Q: The site on this Brix domain-containing protein, from a Candidatus Hydrothermarchaeota archaeon, mixes charges of both signs with hydrophobic side chains and exposed backbone. How does a nanobody complement all of that at once?

Target: MIVTTSRKPSQRTRSFCKRFARYIGAEYITRGKLSMKEILDMNSRIIYVTEFKGNPGRITIFDKGKEVLKINIKGVSLEYDKRKGYNRNRR

Starting nanobody: QVQLQESGGGLVQPGGSLRLSCAASGSTFSGYDVGWYRQAPGKQREPVAISTASGKGYYAEPVKGRFTISRDNAQNKVYLQMNSLKPEDTAVYYCWLTDEDTDDTSWGQGTQVTVSS

Structure prediction before any mutation:
Amino acid sequence: MIVTTSRKPSQRTRSFCKRFARYIGAEYITRGKLSMKEILDMNSRIIYVTEFKGNPGRITIFDKGKEVLKINIKGVSLEYDKRKGYNRNRR
Amino acid sequence: QVQLQESGGGLVQPGGSLRLSCAASGSTFSGYDVGWYRQAPGKQREPVAISTASGKGYYAEPVKGRFTISRDNAQNKVYLQMNSLKPEDTAVYYCWLTDEDTDDTSWGQGTQVTVSS
């Protein structure tokens, strides 16, 4: 399972994706100049993170090249605790 | 500036093996995602293999079980072992390195692999 991002992600999005990949046992891959088609050809399950105003905003999960889930993640923190809505102290 | 140089290509019969090498200067493979892609005449490039910064390998479906990407960080080299080669594997093979801080990708000039009887 691969976690990757939109192109030229913010440092915050990159850090989120690295920690998220670690927690779920996936591998983070730097998007670089890879196309989404190229990435989808490399693994059956892809977790694609896009930004909202420079922060992680949406997770899209692909399985065998097909989108199977889309999650909006505004106001969620994955700091030291893995879960929590934004009504917590936003770590 | 990062410069990459591929080597090890050539002509081989179907079912044969080749090992491609990629040497880097101006940067190191350690700590970066590295990989191989290939391009046959008249076709779009396609990914072949990725070695993540942690060293885990991912492979395009047509090459799974036949190709293996590996690293030698002490010698700053990346390899692609290609076994059970098929005519469909005929292409120019390029190694690449992606800098995660800048998203810049560097690649070499390529090495020709020809699989023909």
């Amino acid at each position: 399972m691969i976690v990757t991002t939109s192109r030229k992600p913010s440092q915050r999005t990159r850090s989120f994706c690295k920690r998220f990949a670690r927690y779920i046992g996936a591998e983070y891959i730097t998007r670089g100049k890879l196309s989404m088609k190229e990435i989808l050809d490399m693994n059956s399950r892809i977790i694609y993170v896009t930004e909202f105003k420079g922060n992680p905003g949406r997770i899209t999960i692909f399985d065998k090249g097909k989108e199977v889930l889309k999650i909006n993640i505004k106001g969620v923190s994955l700091e030291y605790d893995k879960r929590k809505g934004y009504n917590r102290n936003r770590r | 500036q990062v410069q990459l140089q591929e080597s090890g290509g050539g002509l081989v019969q179907p079912g044969g093996s080749l090992r491609l090498s990629c040497a880097a200067s101006g940067s190191t493979f350690s700590g970066y995602d590295v990989g191989w892609y290939r391009q046959a005449p008249g076709k779009q490039r396609e990914p072949v293999a990725i070695s993540t910064a942690s060293g885990k390998g991912y492979y395009a479906e047509p090459v799974k079980g036949r190709f293996t990407i590996s690293r030698d960080n002490a010698q700053n080299k990346v390899y692609l072992q290609m076994n059970s080669l098929k005519p469909e594997d005929t292409a120019v093979y390029y190694c690449w390195l992606t800098d995660e801080d800048t998203d810049d990708t560097s690649w070499g000039q390529g090495t020709q692999v020809t699989v023909s009887s």

A: Its contacts have to repay the cost of displacing water from the polar groups. All structures and binding outcomes here are computed predictions, not measurements. Each round is compared with the template, the best design so far. Numbering runs sequentially along each chain, with no antibody scheme.

Q: Is Y59I, in the binder's CDR2, predicted to strengthen or weaken binding?

A: Predicted to weaken it. Y59 only grazes target D41 and M42. I59 grazes M42 alone, while binder A60 gains packing there. These marginal contacts don't explain the loss.

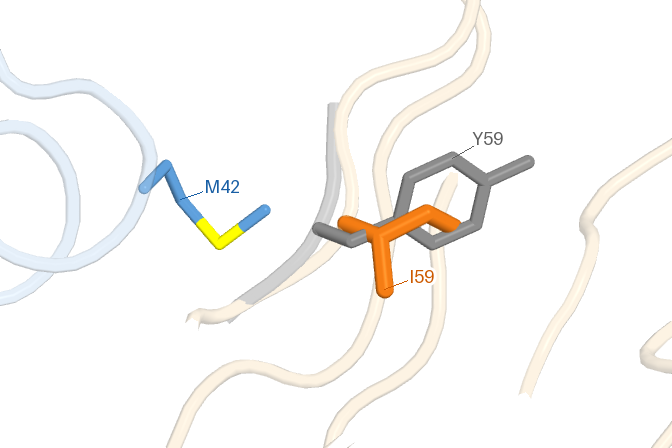
Y59I near target M42, with the old binder laid onto the new pose, the old side chain gray, the new one orange and target residues blue. Only one of the repeated predictions is pictured each time, with dashes for its possible hydrogen bonds; a bond that most other predictions lack is treated as absent in the text.

Q: What's the outcome of S54L, also in CDR2?

A: A predicted reduction in binding. S54 hydrogen-bonds to target E27, whereas leucine has no hydroxyl and merely brushes it. That probably leaves the carboxylate short of a partner.

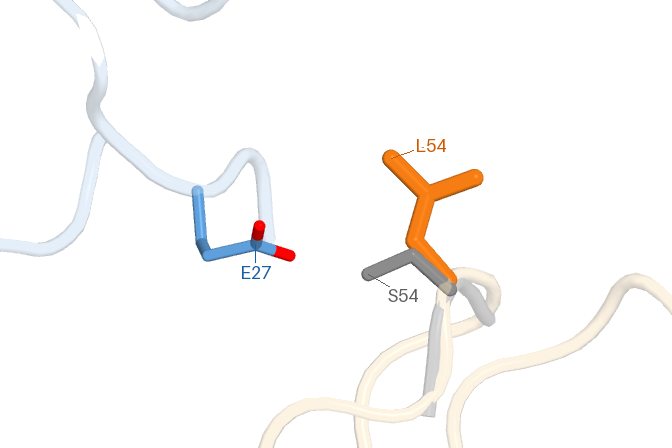
S54L beside target E27.

Q: Does D33P/S54P/Y59H make it bind better?

A: No, predicted binding is far worse, and the variant cannot be placed reliably. In the template, CDR1's D33 hydrogen-bonds to target T30, and S54 to target E27. Prolines could remove those bonds and distort the loops, but no single substitution can be blamed.

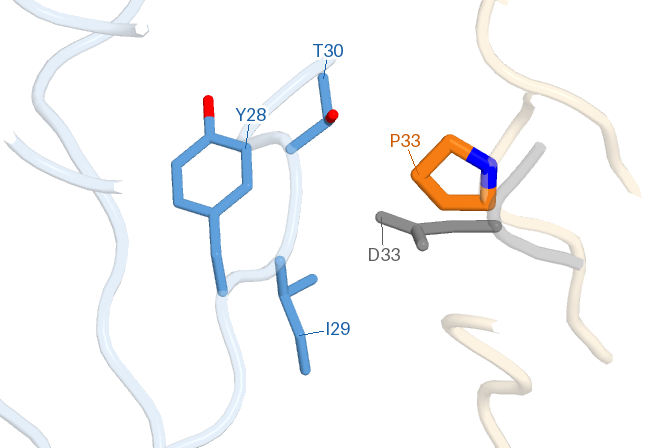
D33P with target Y28, I29 and T30.

Q: Suppose Y59V is introduced. What happens?

A: Binding is expected to weaken. Like isoleucine, valine skims target M42 and loses the faint contact with target D41. Perhaps tyrosine supports the binder's local shape better than these beta-branched residues do.

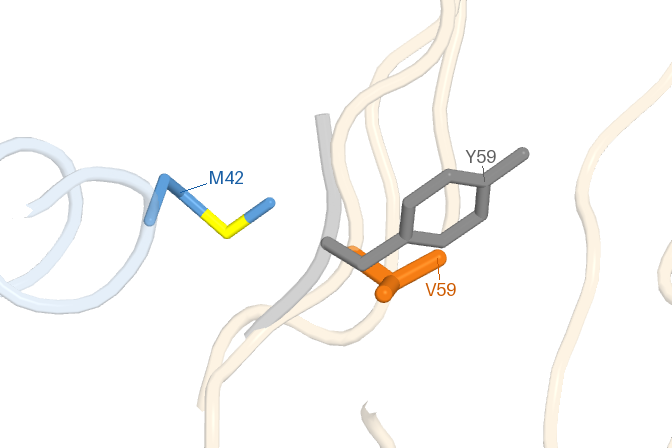
Y59V near target M42.

Q: Is T52S/Y59R/T98D predicted to strengthen or weaken binding?

A: To weaken it greatly. The template's T52 hydrogen-bonds to target E27 and packs against it and I29, while T98 in CDR3 rests on target T30. No dependable complex emerges for the variant, so its contacts and the cause stay unknown.

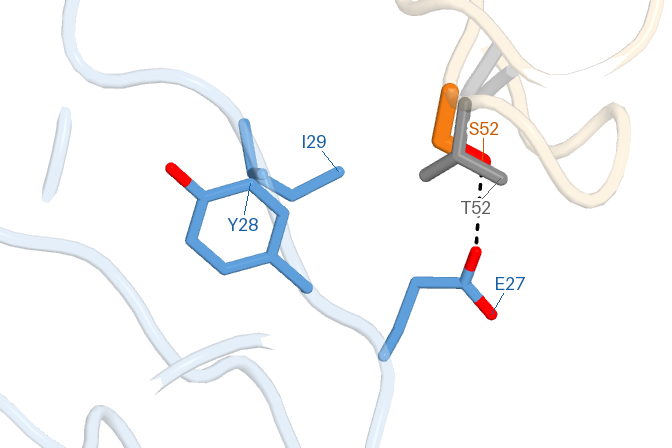
T52S with target E27, Y28 and I29.

Q: What comes of Y58F in CDR2?

A: A predicted improvement, and it becomes the template. Y58 packs against target I2, E27 and N43 and hydrogen-bonds to the backbone of target M1. F58 gives up that bond, keeps the packing and adds target I29. Without the hydroxyl, the ring may settle better into this partly hydrophobic patch.

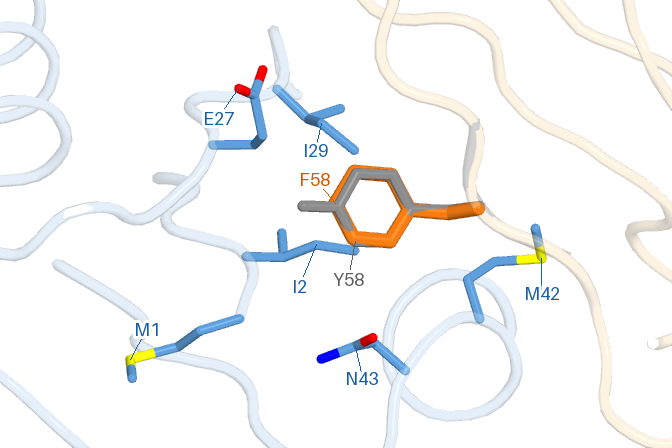
Y58F among target M1, I2, E27, I29 and N43.

Q: Does I50V/F58W/Y59W improve binding?

A: No, it is predicted to bind far worse, with no trustworthy arrangement. Binder I50 normally lies against target I29 and M42, and F58 shares that I29 contact. Shrinking one side chain while enlarging two others may spoil the fit, though their effects can't be separated.

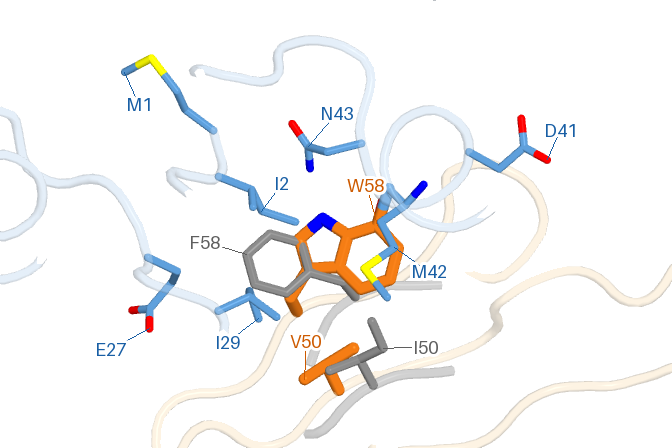
F58W and I50V with target I2, E27, I29, M42 and N43.

Q: Suppose CDR3 takes T98L alone?

A: Predicted binding falls sharply. Threonine packs against target T30, while leucine, despite its size, hardly reaches it. The position seems to need a compact shape more than extra hydrophobic surface.

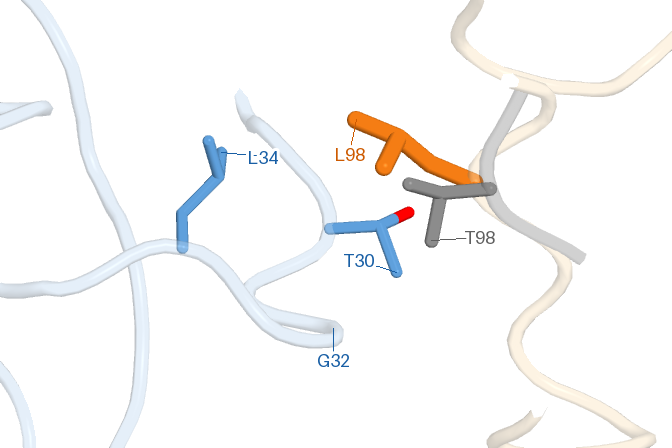
T98L with target T30, G32 and L34.

Q: Is D33S/T52S/F58Y predicted to strengthen or weaken binding?

A: Neither; predicted binding stays about the same, and the template stands. S33 keeps the bond to target T30's backbone and trades packing on I29 for packing and another bond at T30. S52 still bonds to target E27 but leaves I29, and Y58 packs as F58 does. Binder I50 and T98 gain target L34 and G32, respectively. Gains and losses may cancel.

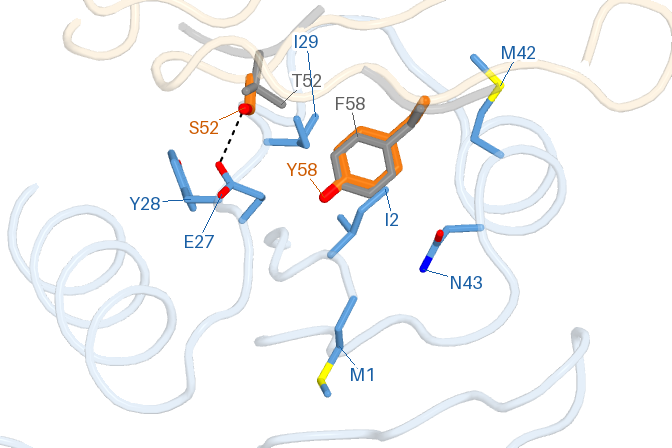
F58Y and T52S with target I2, E27, I29 and N43.

Q: What's the outcome of D33H/E100Q/T105N?

A: A large predicted reduction. In the template, D33 and T105 bond to the target backbone at T30 and K33, and E100 forms a salt bridge with target K18. The variant alters all three at once and has no credible placement to show which matters.

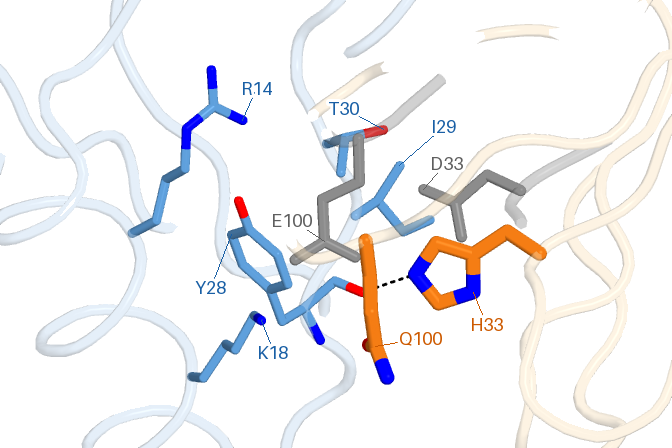
E100Q and D33H with target R14, K18, I29 and T30.

Q: Does F58E make it bind better?

A: No, modelled binding is far worse, and the binder finds no convincing position. A carboxylate replaces the ring that covers target I2, E27, I29 and N43. Lost packing and repulsion from E27 are both plausible causes.

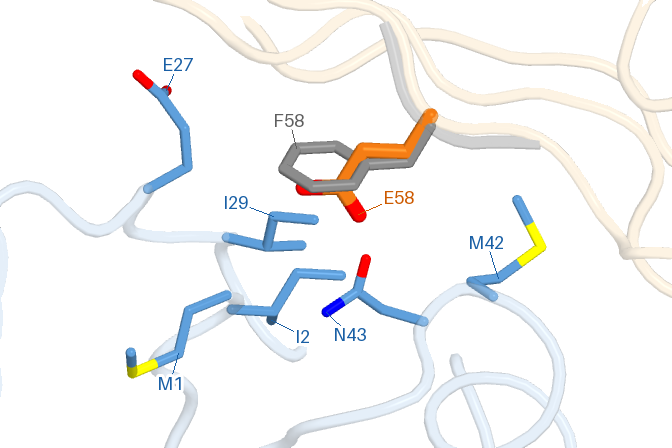
F58E laid onto the earlier design's pose, near target I2, E27, I29 and N43.

Q: What would happen with E100T in CDR3?

A: Binding is predicted to improve, so this is the new template. E100 contacts target R14 and pairs with target K18, whereas T100 bonds to K18 through its own backbone. Binder D101 takes over both the K18 salt bridge and the backbone bond to R14. Binder R45 gains a bond to target K33's backbone, and D103 loses one to target K8's. The loop may simply present its charge better from position 101.

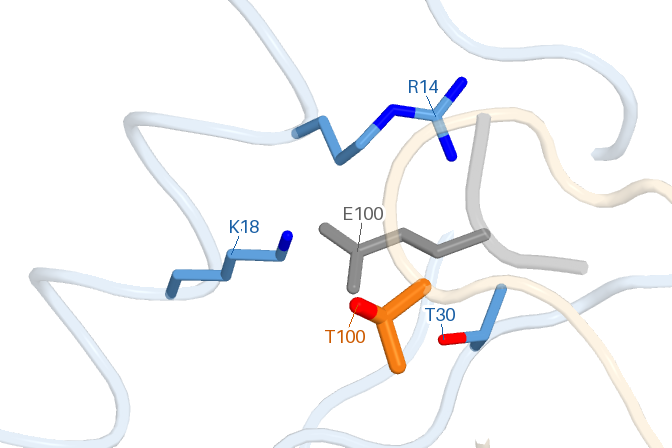
E100T with target R14, K18 and T30.

Q: Is F29I/G31N/T52S predicted to strengthen or weaken binding?

A: Predicted to strengthen it, and all three enter the template. CDR1 positions 29 and 31 make no lasting target contact before or after. S52 retains the bond and packing with target E27 but loses target I29. The contacts don't account for the gain, which belongs to the set.

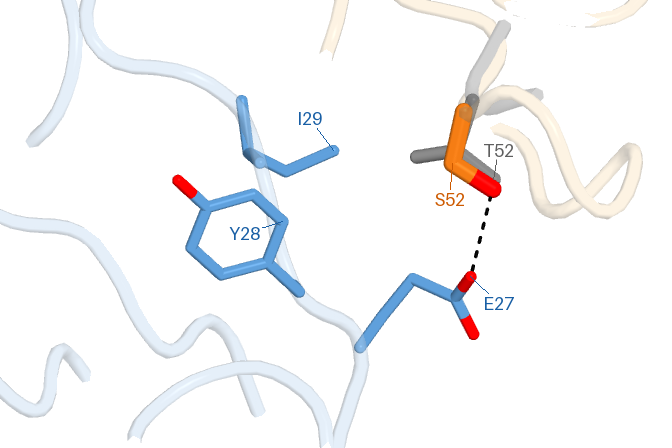
T52S beside target E27, Y28 and I29.

Q: What results from K56Y/T102W/D103Q?

A: A large drop in predicted binding. Y56 leans on target E27 as lysine does, and W102 loses a faint contact with target R14. Q103 packs against target P9 and T30 but lacks aspartate's salt bridge to target R14 and bond to G32's backbone. Binder T100 also lets go of target K18. Those polar losses are plausible causes, though none is isolated.

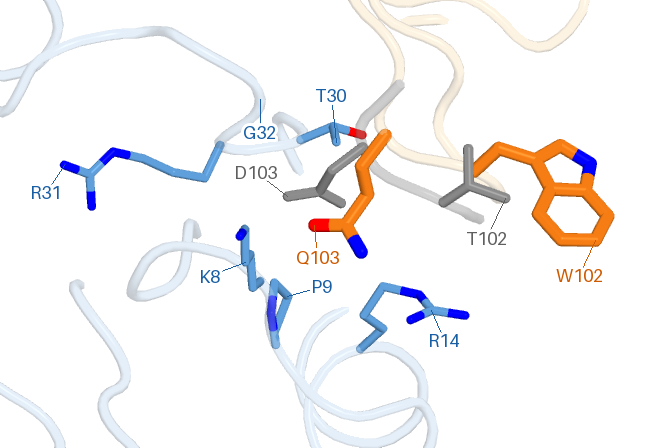
D103Q and T102W with target P9, R14, T30 and G32.

Q: Does T98N/D101F/T102V help?

A: No, predicted binding is worse. N98 adds a bond to target T30's backbone, and binder D104 pairs with target K33. But F101 and V102 make no stable contact, so D101's links to target R14 and K18 vanish, along with T100's bond and D103's packing. The additions apparently fail to compensate.

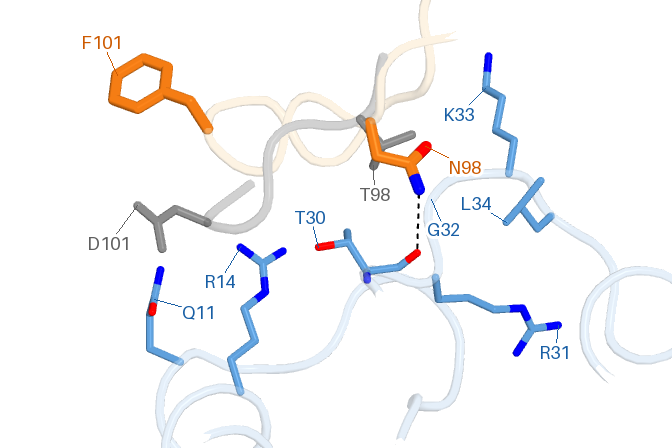
T98N and D101F with target R14, T30 and K33.

Q: Suppose S54D/T100S/D103G is introduced?

A: Binding is expected to weaken greatly. D54 puts a negative charge beside target E27 in place of a hydrogen bond. G103 gives up the salt bridge to target R14 and the hold on T30 and G32, while S100 preserves the backbone bond to target K18. Both repulsion and lost anchoring could contribute.

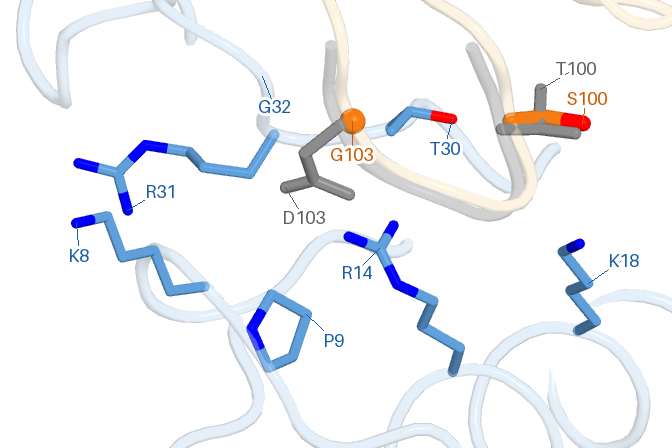
D103G and T100S with target R14, K18, T30 and G32.

Q: Is T98M/T100F/D101Q predicted to strengthen or weaken binding?

A: To weaken it greatly. M98 reaches target G32 as well as T30, and the F100 and Q101 backbones bond to target R14. Yet neither holds target K18, and binder D103 loses its packing on target T30 and its bond to G32. Added bulk seems a poor replacement for that polar network.

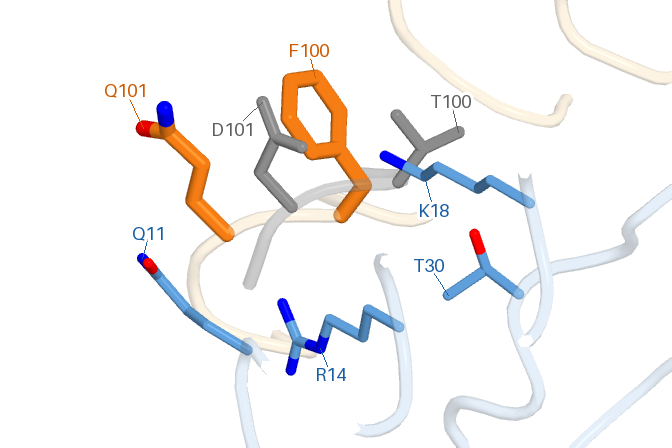
T100F and D101Q with target Q11, R14, K18 and T30.

Q: What's the outcome of I50E in CDR2?

A: A large predicted reduction, with no reliable complex. Isoleucine sits against target I29 and M42, nonpolar side chains that probably offer a carboxylate nothing in return for shedding its water.

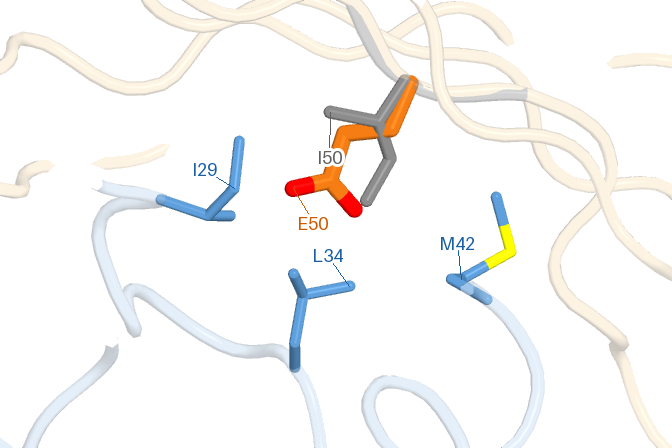
I50E laid onto the earlier design's pose, near target I29, L34 and M42.

Q: Which design comes out best overall?

A: The one carrying F29I/G31N/T52S/Y58F/E100T. It is predicted to bind far better than the start, with a confidently modelled interface.

Its sequence: QVQLQESGGGLVQPGGSLRLSCAASGSTISNYDVGWYRQAPGKQREPVAISSASGKGFYAEPVKGRFTISRDNAQNKVYLQMNSLKPEDTAVYYCWLTDTDTDDTSWGQGTQVTVSS

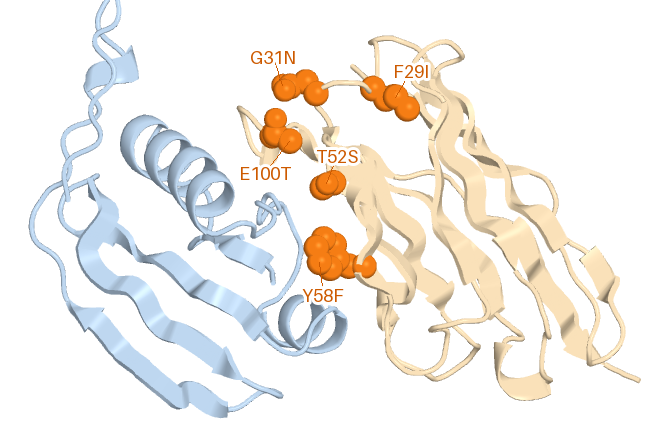
The whole final complex, with the target pale blue, the binder pale orange and side chains that differ from the start as orange spheres.

Q: So what does this target want from a binder?

A: The predictions favor hydrophobic packing surrounded by well-placed polar groups. Binder I50 and F58 cover the patch around target I2, I29 and M42, supported by binder P47, with W96 on target L34. Small hydroxyl side chains at binder 52 and 54 suit target E27. Target T30 takes hydrogen bonds from binder D33 and packing from a compact T98.

They also favor aspartates at binder 101 and 103 facing target K18 and R14, with threonine preferred to glutamate at binder 100. Binder R45 pairs with target E38, and binder T105 and W107 lie against target K33.

In the binder, the predictions argue against glutamate at 50 or 58, leucine at 54 or 98, and replacing Y59, however slight its contacts look. They also discourage an acid at 54 or losing the acids at 101 and 103, though that evidence comes only from combined substitutions.